Side-chain changes in a minibinder for a glyoxalase-like protein

The surface this binder covers is a patch of strands and adjoining loops on a bacterial glyoxalase-like domain-containing protein. It presents tryptophan, tyrosine and proline rings among charged side chains, several of them aspartates. The binder is a helical protein of 68 residues.

Target sequence: MATPRVAAVSLDCADPSELGSFYAQLLAGETLWSSASSVGVRAAGVVLVAQRVTPYARPEWPGKSVVHLDLTATPDLETAITRAVRLGATLVEPQYDDRWSVLLDPAGHPFCITTLTPPE

Starting binder sequence: DRELRRLASRAMNRGSKAAFREFTRLAKRRGYTPDQQHAILVDVAPGASEKERKAVRHAVDYDFARTQ

A model of the two together, with the target as the first chain:
Amino acid sequence: MATPRVAAVSLDCADPSELGSFYAQLLAGETLWSSASSVGVRAAGVVLVAQRVTPYARPEWPGKSVVHLDLTATPDLETAITRAVRLGATLVEPQYDDRWSVLLDPAGHPFCITTLTPPE
Amino acid sequence: DRELRRLASRAMNRGSKAAFREFTRLAKRRGYTPDQQHAILVDVAPGASEKERKAVRHAVDYDFARTQ
Repeated sequence: MATPRVAAVSLDCADPSELGSFYAQLLAGETLWSSASSVGVRAAGVVLVAQRVTPYARPEWPGKSVVHLDLTATPDLETAITRAVRLGATLVEPQYDDRWSVLLDPAGHPFCITTLTPPE
Repeated sequence: DRELRRLASRAMNRGSKAAFREFTRLAKRRGYTPDQQHAILVDVAPGASEKERKAVRHAVDYDFARTQ
């Protein structure tokens, strides 16, 4: 039986080039396409699409339930956080646990860098 | 539970991440639900802002979902 597959995760933003570049650098990904309306990045078996929407409003954090990415703490949590912030992420306050941290990408999407990864 | 409240207070009022981790571990071992854990954390920190209350709720839920 043939079933649908996840083709990409689309992330709304005001600036696809900025958001796409962030994930390409953070995840050592490959830019698949780049246009004024969207940028696609393949990283580690997933495709992220930075998709322009107009108007765009940044998500509120903490806020109501949303989808967010969990990224591995590679090579370790502090190093991964520092690199993400250097590339344009925001480390939010407060953080309660030393096994993961919540950050915002340049478009304001919350994501986690975490040592608590799903079993492979 | 006196130990859970002590750990919760250190997490919420002194910013101890280690205390938060131990709080969640002990609370789960004793059968506390995420709602019950959040209630204790909020109760020991009456001065916490709405942002802090929501942020710690996320942390409780994240821990519970990931460490079972």

At the outset, the binder's fourth helix runs from target loop residues P62 and P94, past Y96, to the strand residues D70, W100 and C112. Its second helix meets the target loop from Q95 to R99. All structures and binding effects here are computed, not measured. Each design is made from the parent sequence, meaning the best one so far, and every mutation is in the binder.

We begin with E52D, which shortens an acidic residue in the fourth helix that has a backbone hydrogen bond to target Y96. Relative to the parent sequence, E52D is predicted to bind about the same. D52 keeps the bond and rests against target P94, while binder A55 loses its contact with that proline. A backbone bond plausibly depends little on side-chain length. The parent keeps E52.

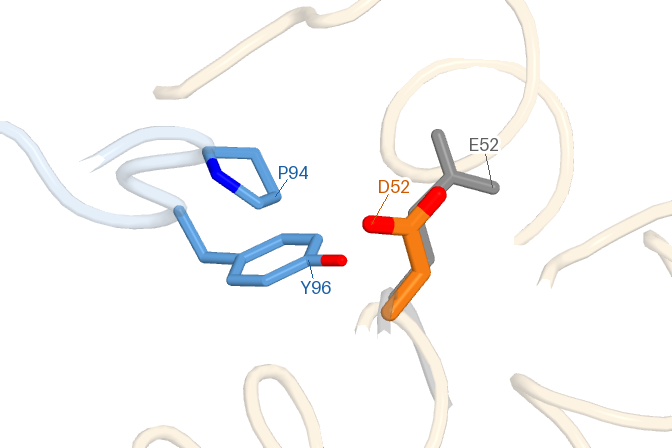
E52D beside target P94 and Y96, with the old side chain in gray, the new one in orange and target residues in blue. Throughout, dashed lines are the polar contacts of just the one model drawn; a bond that most other predictions lack is treated as absent in the text.

V56L enlarges a residue one turn along the helix, where valine lies against target Y96. The computed verdict is an equivalent binder. Leucine also meets Y96, and binder H58 picks up a contact with target W100 as binder D63 loses one. There seems to be room for the extra carbon but no reward for it, and V56 stays.

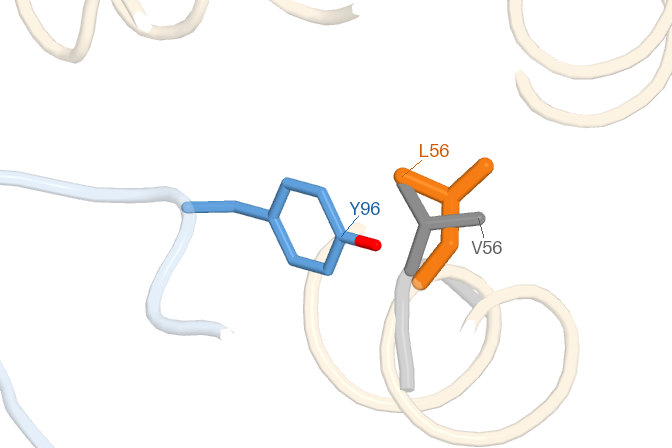
V56L next to target Y96.

A55I+Y62T changes two fourth-helix positions. A55 touches target P94, while Y62 lies against target D70, W100 and C112 and hydrogen bonds to D70 and T114. When the pair is modeled, the complex is destabilized. I55 spreads over target W61, P62, P94 and Y96, and binder R66 gains a hydrogen bond to the backbone of target L116, but T62 reaches only W100. Losing the tyrosine's ring and long reach probably outweighs the gains, though the mutations are not tested separately. Neither is kept.

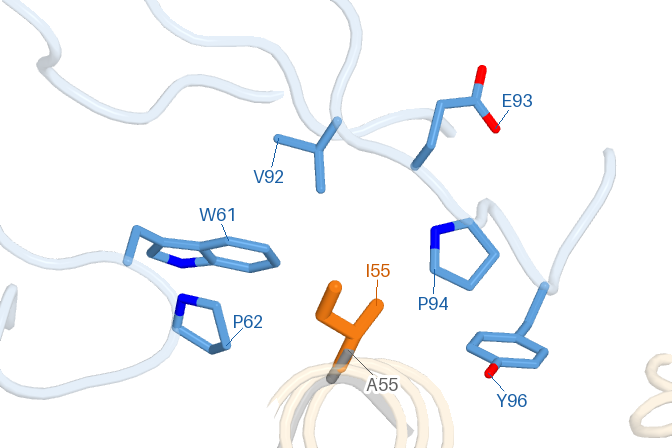
A55I among target W61, P62, P94 and Y96.

V56K+H58F replaces the valine on target Y96 and a fourth-helix histidine that leans on target W61. In this binder, the pair sharply reduces predicted binding and is dropped. No reliable bound arrangement emerges, so there are no new contacts to read. Putting a lysine's charge into a hydrophobic contact is one plausible cost, and the result cannot tell us what F58 does alone.

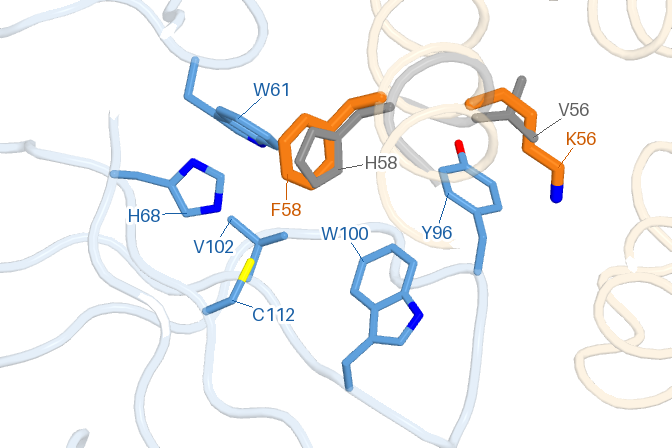
V56K+H58F with target W61, H68, Y96 and W100.

H58L+Y62D removes the histidine beside target W61 and the tyrosine bonded to target D70 and T114. Relative to the parent sequence, this design is expected to bind far worse, and its placement on the target is uncertain. Aspartate cannot fill the tyrosine's space and would bring a negative charge toward D70, which may explain the loss, although L58 could contribute. The parent is unchanged.

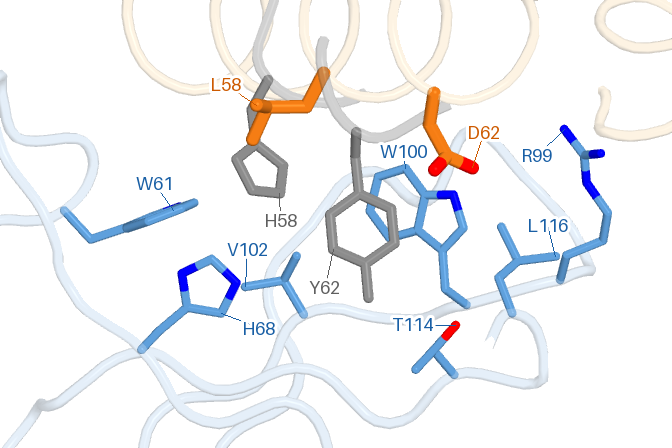
H58L+Y62D with target W61, H68, W100 and T114.

V56I adds one carbon to the valine on target Y96. The predicted verdict is an impaired binder. I56 still touches Y96, but binder E52 loses its backbone hydrogen bond to that residue and binder A55 leaves target P94. Since leucine is the same size and is tolerated, shape is the likely problem: isoleucine branches close to the backbone and may be less able to tuck its extra carbon away. Valine remains.

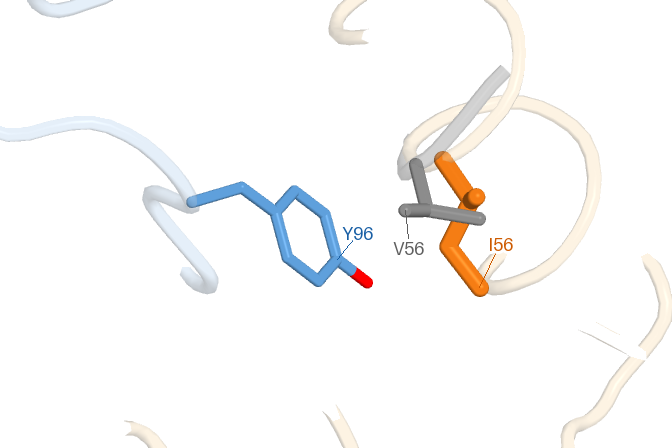
V56I beside target Y96.

H58F+R66H alters the histidine on target W61 and an arginine near the end of the fourth helix, which forms a salt bridge with target D70 and touches L116. Modeled together, these mutations stabilize the complex, and the design becomes the parent sequence. F58 keeps W61 and also meets target H68, W100, V102 and C112. H66 holds on to L116 but gives up the salt bridge. Binder Y62 gains target H68 and loses its bond to T114, and binder D63 comes off W100. A nonpolar ring settling into a largely hydrophobic pocket is an attractive explanation, but the gain can be credited only to the pair.

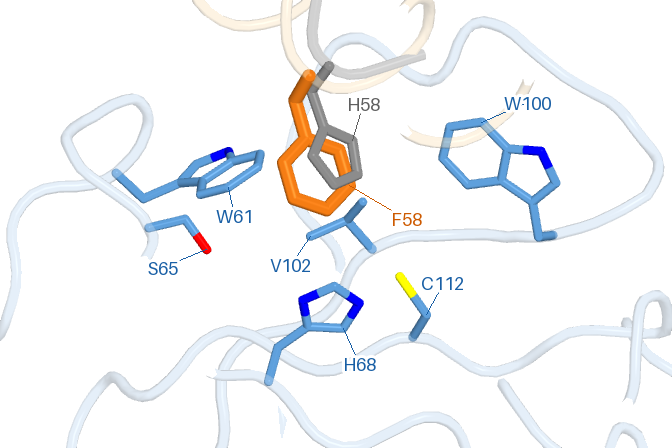
H58F among target W61, H68, W100, V102 and C112.

F20I takes us to the second helix, where phenylalanine rests on target Y96 and D97. In this binder, the mutation reduces predicted binding. I20 touches the same residues, yet binder K17 loses Y96 and D97, and binder E52 loses its backbone bond to Y96, even as binder A55 gains contact with that tyrosine. Phenylalanine's particular shape may help seat both helices against this loop. F20 is retained.

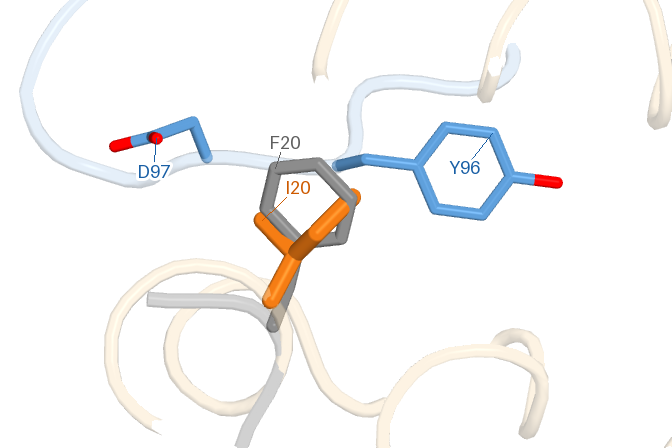
F20I next to target Y96 and D97.

M12Y+V56D changes two residues that touch target Y96, one from the first helix and one from the fourth. Relative to the parent sequence, the pair is predicted to bind much worse, and it is set aside. The modeling yields no trustworthy complex. As with lysine, a charge at position 56 may be costly to shield from water, but the bulkier residue at position 12 could also be responsible.

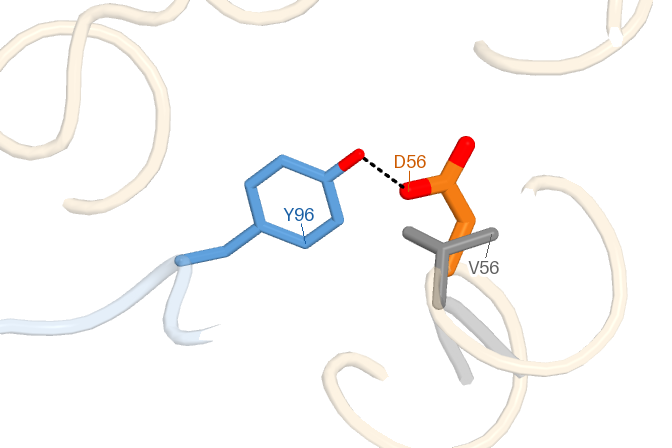
V56D with target Y96.

R14G+R30K replaces arginines in the first and second helices, neither of which is in consistent contact with the target. The computed verdict is an improved binder, and both mutations join the parent sequence. G14 and K30 make no lasting contact either, so the interface does not explain the gain. An indirect effect on the binder's fold or overall charge is possible.

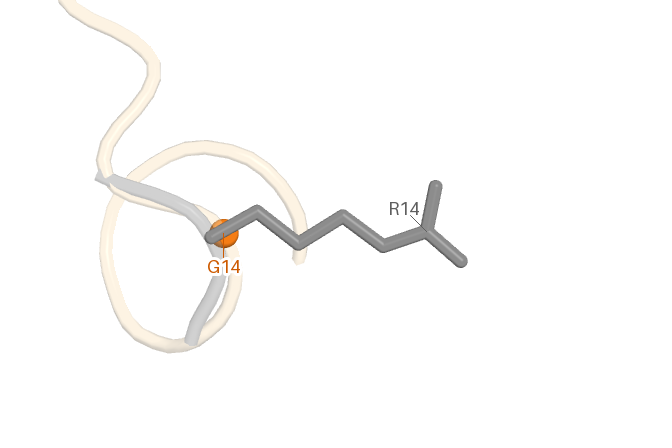
R14G, with no target residue near enough to be drawn.

A59L+Y62R returns to the fourth helix. A59 sits against target Y96 and W100, while Y62 touches target H68, D70, W100 and C112 and hydrogen bonds to D70. When these mutations are modeled, the complex is severely destabilized and has no dependable geometry. Leucine may crowd the target's rings, and arginine, although it could pair with D70, may be a poor substitute for tyrosine's packing. Both are discarded.

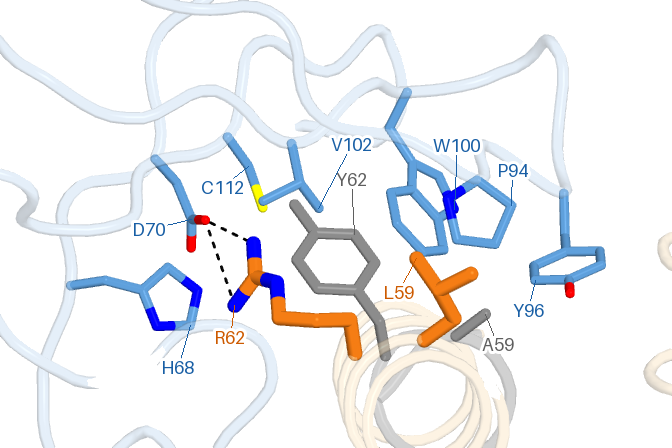
A59L+Y62R with target H68, D70, Y96 and W100.

A55T+V56L enlarges adjacent residues, the alanine now touching target W61 and P94 and the valine on target Y96. In this binder, the pair leaves predicted binding essentially unaltered. T55 meets P94 and Y96, and L56 stays on Y96. Binder R21 gains packing against target D98, and binder D63 touches and hydrogen bonds to target W100. Added contacts need not mean a better design, perhaps because burying polar groups has its own cost. The parent stays as it is.

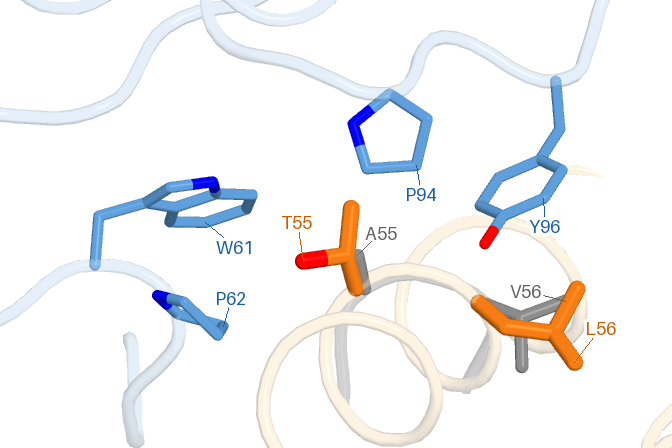
A55T+V56L beside target W61, P62, P94 and Y96.

K51A+K54E removes two lysines early in the fourth helix. Both lie against target P62, and K51 also hydrogen bonds to the backbone of target E93. Relative to the parent sequence, the design is expected to bind worse. A51 keeps P62 without the bond, E54 only grazes target P62 and G63, and binder A55 gains contact with P62. Thinner packing, the lost bond or a new negative charge near an acidic surface could each contribute. Both lysines stay.

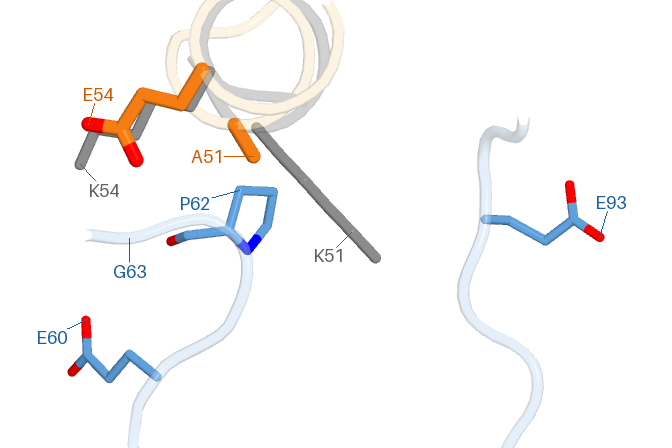
K51A+K54E with target E60, P62, G63 and E93.

D63N neutralizes a fourth-helix aspartate that forms a salt bridge with target R99 but also sits close to the negative charge of target D97. The predicted verdict is an improved binder, and N63 enters the parent sequence. Asparagine gives up the salt bridge and hydrogen bonds to target D97 and W100. Its amide is about the size of a carboxylate but can donate hydrogen bonds, so it probably turns a repulsion into an attraction with little disturbance.

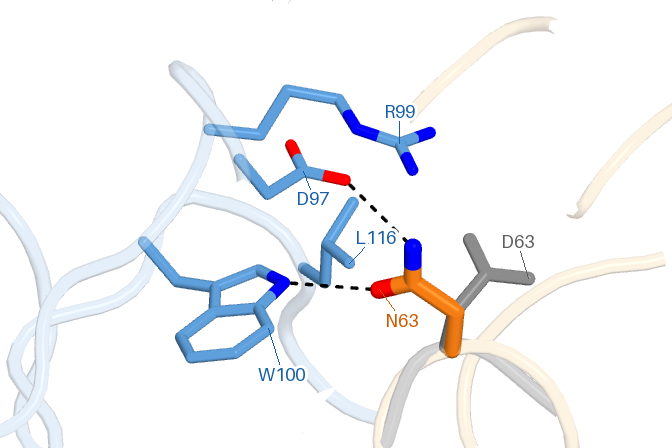
D63N among target D97, R99, W100 and L116.

K51I puts a hydrophobic side chain in place of a lysine that, in the current parent, touches only target P62. When K51I is modeled, the complex is about as stable as before. Isoleucine lies against P62 too, suggesting that this contact uses the lysine's hydrocarbon stem more than its charge. K51 is kept.

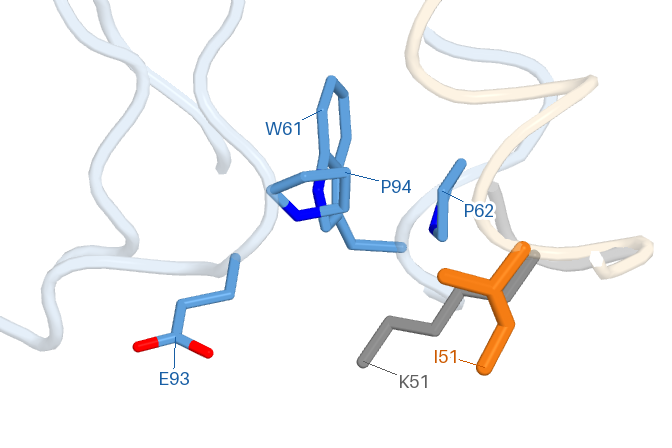
K51I with target W61, P62, E93 and P94.

M12I+F20Y changes the first-helix methionine, which now just brushes target Y96, and the second-helix phenylalanine that rests on it. In this binder, the pair greatly reduces predicted binding and is not adopted. With no convincing bound structure, the cause is unclear. The added hydroxyl may fit poorly, or isoleucine may disturb packing between the binder's helices.

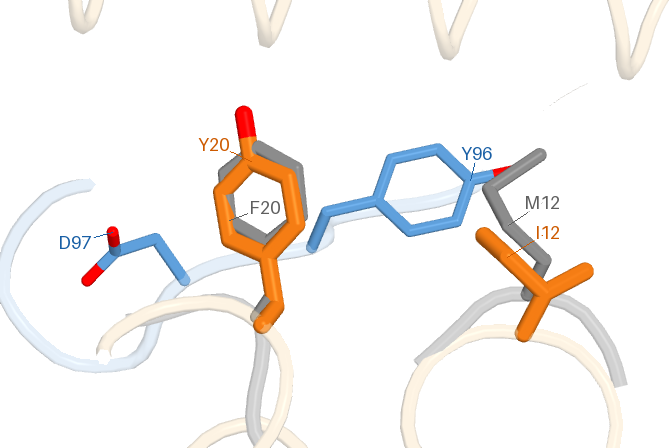
M12I+F20Y beside target Y96 and D97.

The best design overall is R14G+R30K+H58F+D63N+R66H. It is predicted to bind far better than the starting sequence, and its interface is modeled with confidence.

Final binder sequence: DRELRRLASRAMNGGSKAAFREFTRLAKRKGYTPDQQHAILVDVAPGASEKERKAVRFAVDYNFAHTQ

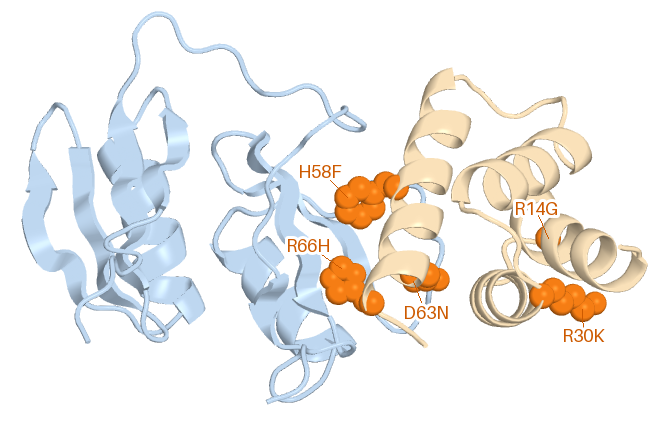
The final complex, with the target in pale blue, the binder in pale orange and side chains that differ from the start as orange spheres.

For this target, the predictions favor a fourth helix that presents aromatic rings to the area around target H68, W100 and C112. Phenylalanine at binder position 58 also reaches target V102, and tyrosine at 62 hydrogen bonds to target D70 and T114 in the final model. Every design that replaces this tyrosine fares worse, though each carries a second mutation. At 63, a neutral amide that bonds to target D97 and W100 is preferred to an acid. Histidine at 66 serves against target L116, at least alongside F58, so the starting salt bridges at 63 and 66 both appear dispensable.

Around target Y96, the predictions favor phenylalanine at binder position 20, valine or leucine at 56 and a small alanine at 59, supported by the backbone bond from E52. Binder K17 lies along the same loop, and R21 pairs with target D98. Near target P62, position 51 accepts lysine or isoleucine, while lysine remains the safer choice at 54. Away from the interface, G14 and K30 are favored as a pair for reasons the contacts do not reveal. The models argue against isoleucine at 20 or 56. Less certainly, because the evidence comes from paired mutations, they also argue against a charge at 56 or 62, an acid at 54, more bulk at 59 and tyrosine at 20.